# Side-chain replacements in a minibinder for ribonuclease P protein

How can a small protein grip a surface crowded with positive charge? The target is the ribonuclease P protein component from Actinomycetes, and this site mixes long, flexible basic side chains with nonpolar groups across helices, strands and a loop. Any charge that a binder covers loses some of its surrounding water, a cost that new interactions must repay.

Target sequence: MLPAPHRMRRSADFEQTVRRGARGGRTTLVVHLTTTDLGPQGPVVGLVVSRAVGNAVVRNRVKRRLRALVRDRLGDLPADARVVVRALAPAAAASSADLASDLDGGLRTARRRAAEGTTGGRGRRAPAVTS

Starting binder, a helical design of 94 residues: DEEEDEEELREKRRYLRRLKREFRRGLRELRRLYEEAENPKDKEEIKKFIKKFEEELEIMESNPASDFSFEELNEFFLALVDLEEVVEEYRRRQ

All structures and effects on binding come from a computational model's assessment of the interface, and none is measured. Each candidate is made from, and compared with, the current lead, meaning the best design so far.

## Candidate 1: F76Y

Would F76Y make the binder hold the target any differently from the starting design?

Result: Yes, more weakly, by prediction. Either ring, on binder helix 3, rests against target R51, so the added hydroxyl finds no new partner. Binder E85 also loses contact with target P127, although binder R92 moves away from the like charge of target R124. The cause is unclear, and F76 stays.

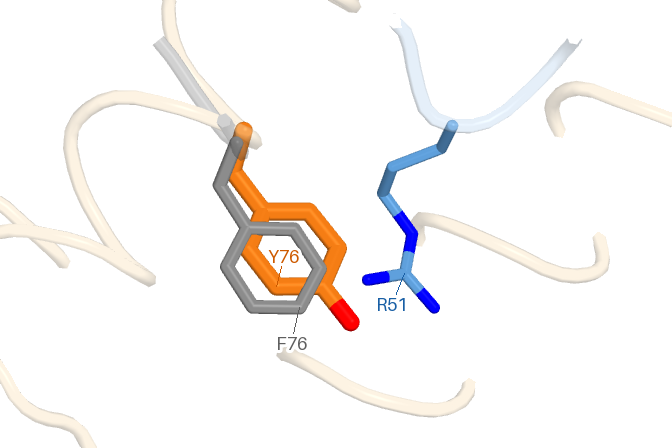
F76Y beside target R51, with the old side chain gray, the new one orange and target residues blue. In every panel, a dashed line is a polar contact in that particular model; only those that persist from model to model count as bonds in the text.

## Candidate 2: E22G+E89W

How would you characterise the impact of E22G+E89W on the bound state?

Result: The modelled bound state is stabilised. On binder helix 3, E89 only grazes target P127, whereas W89 lies along target R125, A126 and P127 and hydrogen bonds to the R125 backbone. Position 22, on binder helix 1, has no lasting target contact in either form. Binder V81 and E85 lose contacts, and binder R92 leaves the vicinity of target R124.

A broad ring supporting the target loop plausibly explains the gain, but neither replacement is tested alone. Both are carried into the new lead.

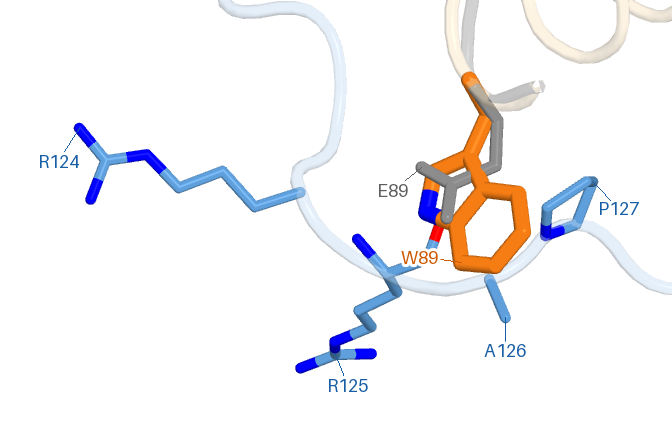
E89W with target R124, R125, A126 and P127, the old binder overlaid on the new pose.

## Candidate 3: K52R+E84D

Is K52R+E84D a neutral change as far as binding goes?

Result: No, it is predicted to be detrimental. On binder helix 2, K52 brushes target V129, T130 and S131, while R52 brushes only V129. On helix 3, D84 keeps the salt bridge that E84 makes to target R19. The shorter acid may strain that pairing, but the two effects cannot be separated. Neither replacement is kept.

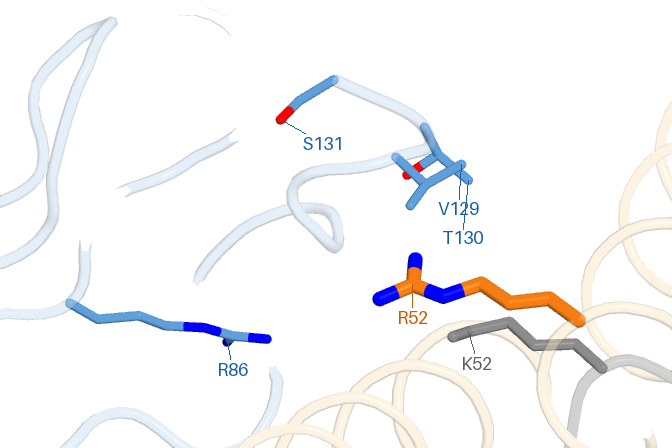
K52R with target R86, V129, T130 and S131.

## Candidate 4: D82G

Is D82G predicted to strengthen or weaken binding?

Result: It is predicted to weaken it. Binder D82, on helix 3, forms a salt bridge with target R86, and glycine has no side chain to replace it. Glycine's flexibility may also loosen the helix. D82 stays.

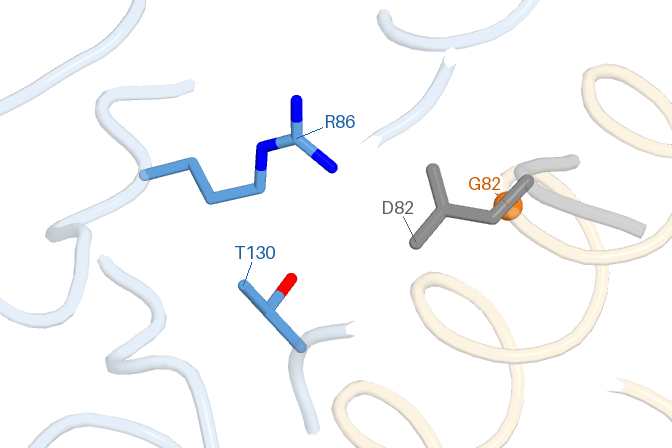
D82G with target R86 and T130.

## Candidate 5: Y15N+F76W

Would you estimate that Y15N+F76W improves, impairs or maintains binding?

Result: It is expected to impair it greatly. In the current lead, Y15 on helix 1 meets target S11 and E15, and F76 meets target R51. The variant cannot be placed reliably on the target, so its contacts are unknown. Losing one ring or enlarging the other could be responsible, and both replacements are dropped.

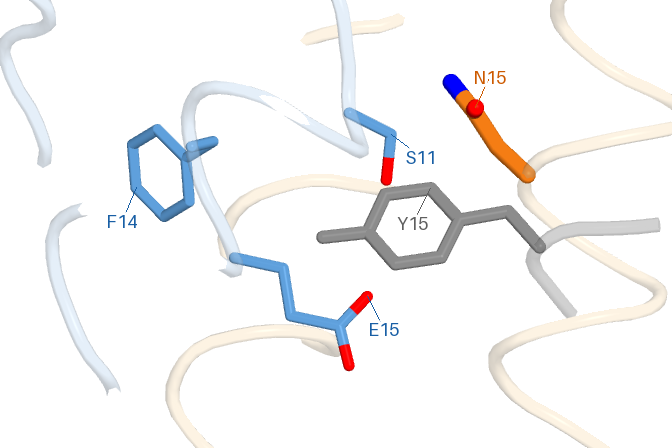
Y15N with target S11, F14 and E15.

## Candidate 6: E56I

Would E56I change how tightly the current lead binds?

Result: Yes, predicted binding is weaker. E56, on binder helix 2, pairs with the charge of target R51, while isoleucine makes no persistent contact. Binder F76 also loses its contact with that arginine, suggesting that the acid holds it against the ring. E56 stays.

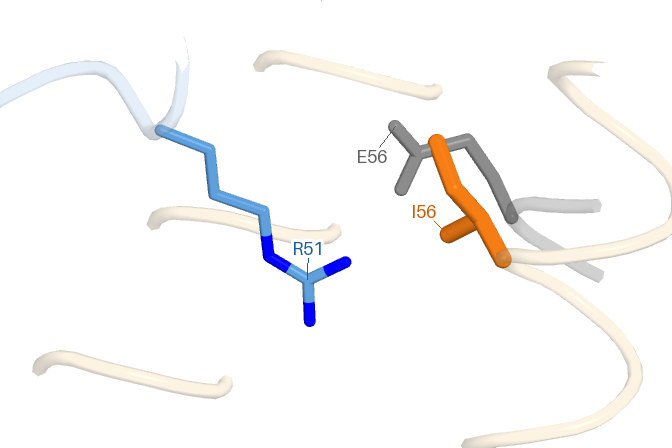
E56I beside target R51.

## Candidate 7: E71K

What does E71K do to the bound state?

Result: The modelled bound state is strongly destabilised. Binder E71, on helix 3, lies against target K63 and forms a salt bridge with it. Lysine would put two positive charges together, a likely cause, although the variant's pose is too uncertain to confirm it. The lead is unchanged.

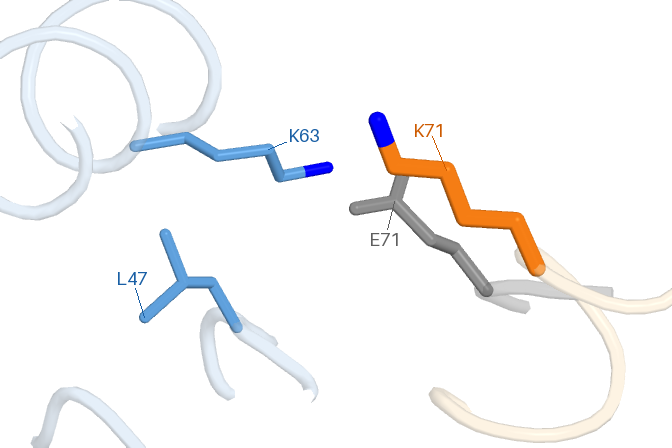
E71K with target L47 and K63.

## Candidate 8: F77S

Is F77S neutral for binding?

Result: No, it is predicted to be highly detrimental. F77, on binder helix 3, spans F14, E15, V18 and R19 of a target helix. Serine reaches only target F14. Binder V81 regains contact with target V18, apparently too little to make up for the surface the ring covers. F77 stays.

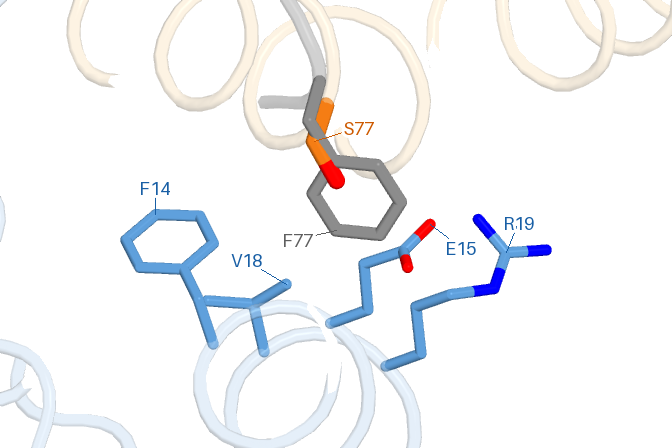
F77S with target F14, E15, V18 and R19.

## Candidate 9: Y15F+E84Q

Should Y15F+E84Q strengthen or weaken binding?

Result: It is predicted to weaken it greatly. Binder F15 keeps the tyrosine's contacts with target S11 and E15. At binder position 84, glutamine reduces the salt bridge with target R19 to a hydrogen bond. The lost charge is a reasonable suspect, but the missing hydroxyl may matter too. Neither replacement is kept.

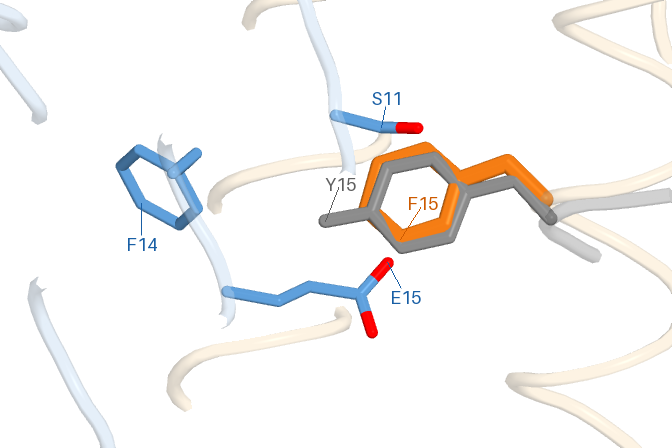
Y15F with target S11, F14 and E15.

## Candidate 10: E84Y

Is E84Y likely to improve, impair or maintain binding?

Result: Computed binding is severely impaired. Tyrosine removes the charge that pairs binder E84 with target R19, and no dependable pose emerges. Together with the earlier paired replacements, this suggests that both the charge and the reach of glutamate matter. E84 stays.

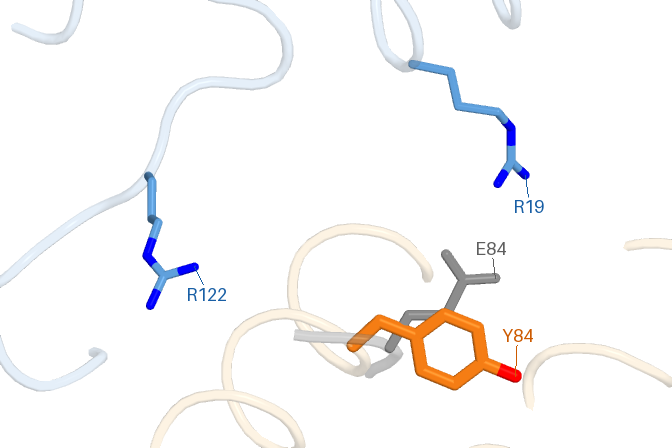
E84Y with target R19 and R122.

## Candidate 11: N74Q

Would the N74Q variant bind any differently from the current lead?

Result: Yes, more weakly in the model. Both amides, on binder helix 3, touch target F14, and binder Y15 even gains a hydrogen bond to target E15. These contacts do not explain the loss. N74 stays.

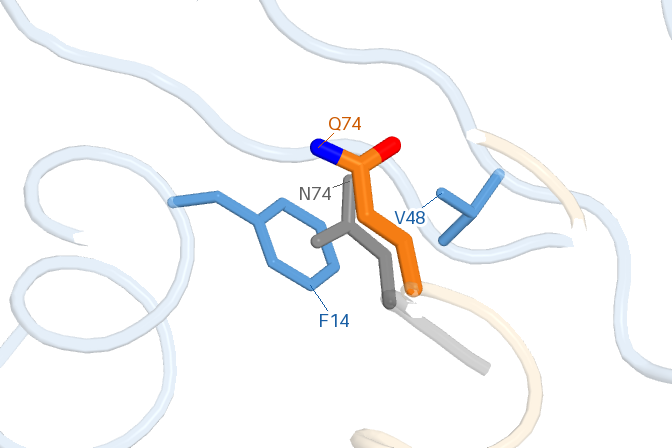
N74Q with target F14 and V48.

## Candidate 12: F77D

How does F77D affect the stability of the complex?

Result: The complex is predicted to be greatly destabilised, and its arrangement becomes uncertain. The binder gives up the ring that covers target F14, E15, V18 and R19. Aspartate, like serine, is probably too small and polar for this patch, and target E15 may repel it. The replacement is dropped.

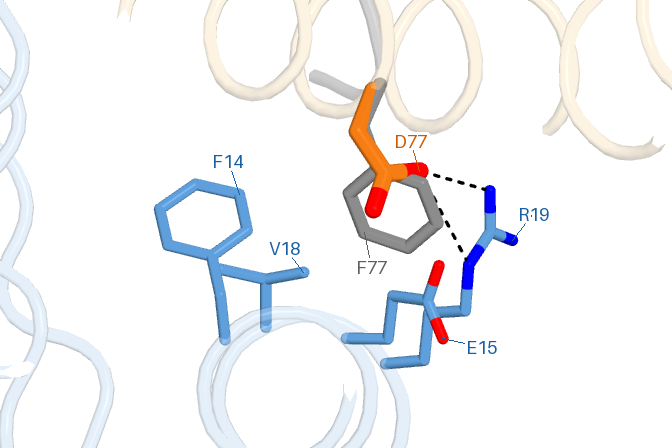
F77D with target F14, E15, V18 and R19.

## Candidate 13: L78Y

As far as binding goes, is L78Y neutral?

Result: No, it is predicted to be highly beneficial. L78, on binder helix 3, contacts target F14, V18, V48 and R86. Tyrosine keeps V18 and R86, gives up the other two, and reaches H32 on a target strand, adding a hydrogen bond to it. Binder E75 gains a salt bridge with target R86 and binder V81 settles against target V18 and R19, while binder Y15 loses target E15.

A ring with a polar tip seems to suit this partly nonpolar, partly polar surface. This candidate becomes the current lead.

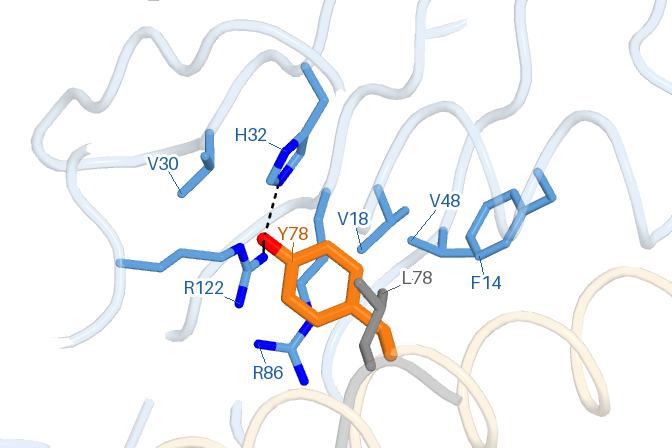
L78Y with target F14, V18, V30, H32, V48, R86 and R122.

## Candidate 14: R31K+K51E

Is R31K+K51E expected to strengthen or weaken binding?

Result: Neither; predicted binding stays about the same. Binder positions 31, on helix 1, and 51, on helix 2, have no lasting target contact before or after, which probably explains why even a charge reversal is tolerated. Neither replacement is carried forward.

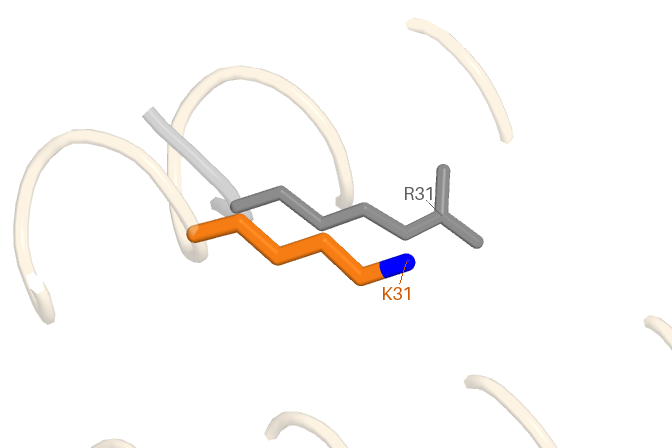
R31K, with no target residue near enough to draw.

## Candidate 15: E56D

Do you expect E56D to improve, impair or maintain binding?

Result: The prediction is that it impairs it. Binder D56 keeps the salt bridge to target R51, and binder E75 gains a hydrogen bond to that arginine's backbone. Yet binder F76 loses target R51, as it does with E56I. Glutamate's length may be what positions the arginine against the ring. E56 stays.

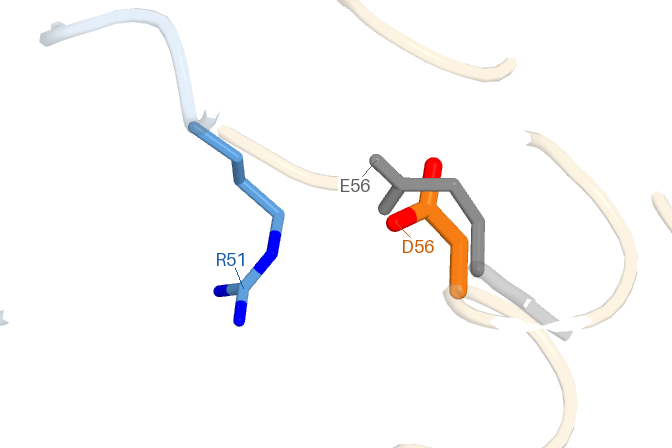
E56D beside target R51.

## Candidate 16: D5T

Would D5T alter the binder's hold on the target?

Result: No, the computed hold is essentially the same. Neither side chain, near the start of binder helix 1, engages the target, so the removed acid has no salt bridge across the interface to lose. The lead keeps D5.

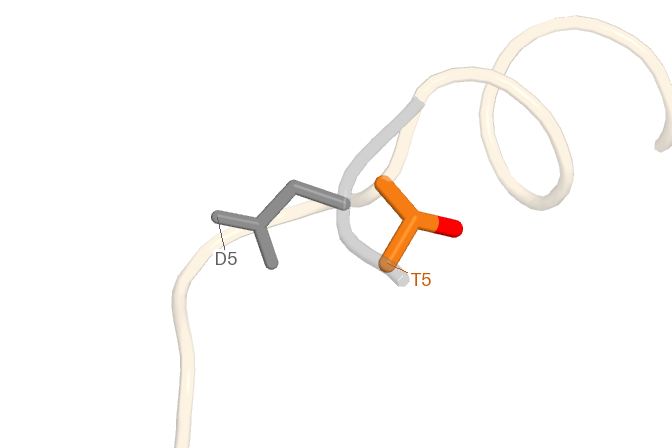
D5T, with no target residue close enough to show.

## Candidate 17: K48L

How would you describe the effect of K48L on the bound state?

Result: The modelled bound state is essentially unaltered. On binder helix 2, K48 skims target V129, and leucine sits more fully against it. That nonpolar contact apparently adds little, and the replacement is not kept.

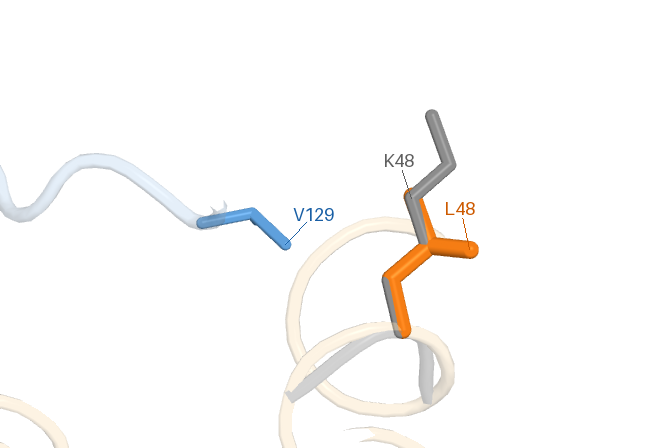
K48L beside target V129.

## The design with E22G+L78Y+E89W

Candidate 13 is the best overall. It is predicted to bind far better than the starting design, and its interface is modelled with confidence.

Final sequence: DEEEDEEELREKRRYLRRLKRGFRRGLRELRRLYEEAENPKDKEEIKKFIKKFEEELEIMESNPASDFSFEELNEFFYALVDLEEVVEWYRRRQ

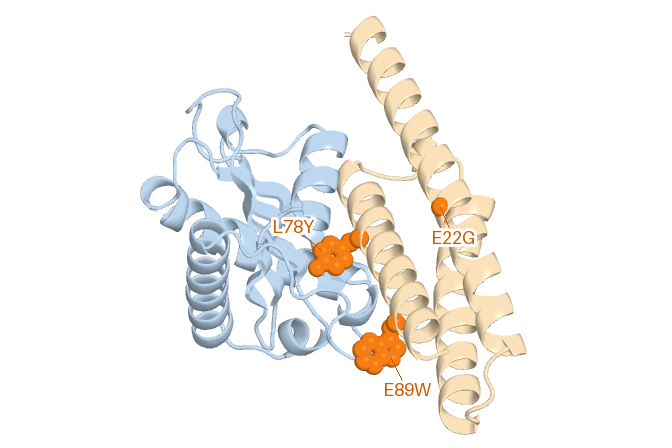
The whole final complex, with the target pale blue, the binder pale orange and the side chains changed by E22G+L78Y+E89W as orange spheres.

## What this target wants from a binder

The predictions favor an interface built on binder helix 3, with rings matched to their surroundings. Binder F77 covers the target helix around F14 and V18, and binder Y78 offers a hydrogen bond to target H32. Binder W89 lies along the target loop from R125 to P127, though its benefit is seen only together with E22G.

Around these rings, the predictions favor acids facing particular basic residues: binder E56 with target R51, binder E71 with target K63 and R67, binder E75 and D82 with target R86, and binder E84 with target R19. Glutamate is preferred to aspartate at binder position 56, and possibly at 84.

They argue against removing or reversing the tested interface charges, placing a small polar residue at binder position 77, or enlarging binder N74 or F76. Charge changes away from the interface make little predicted difference, so where an acid sits appears to matter more than the binder's total charge.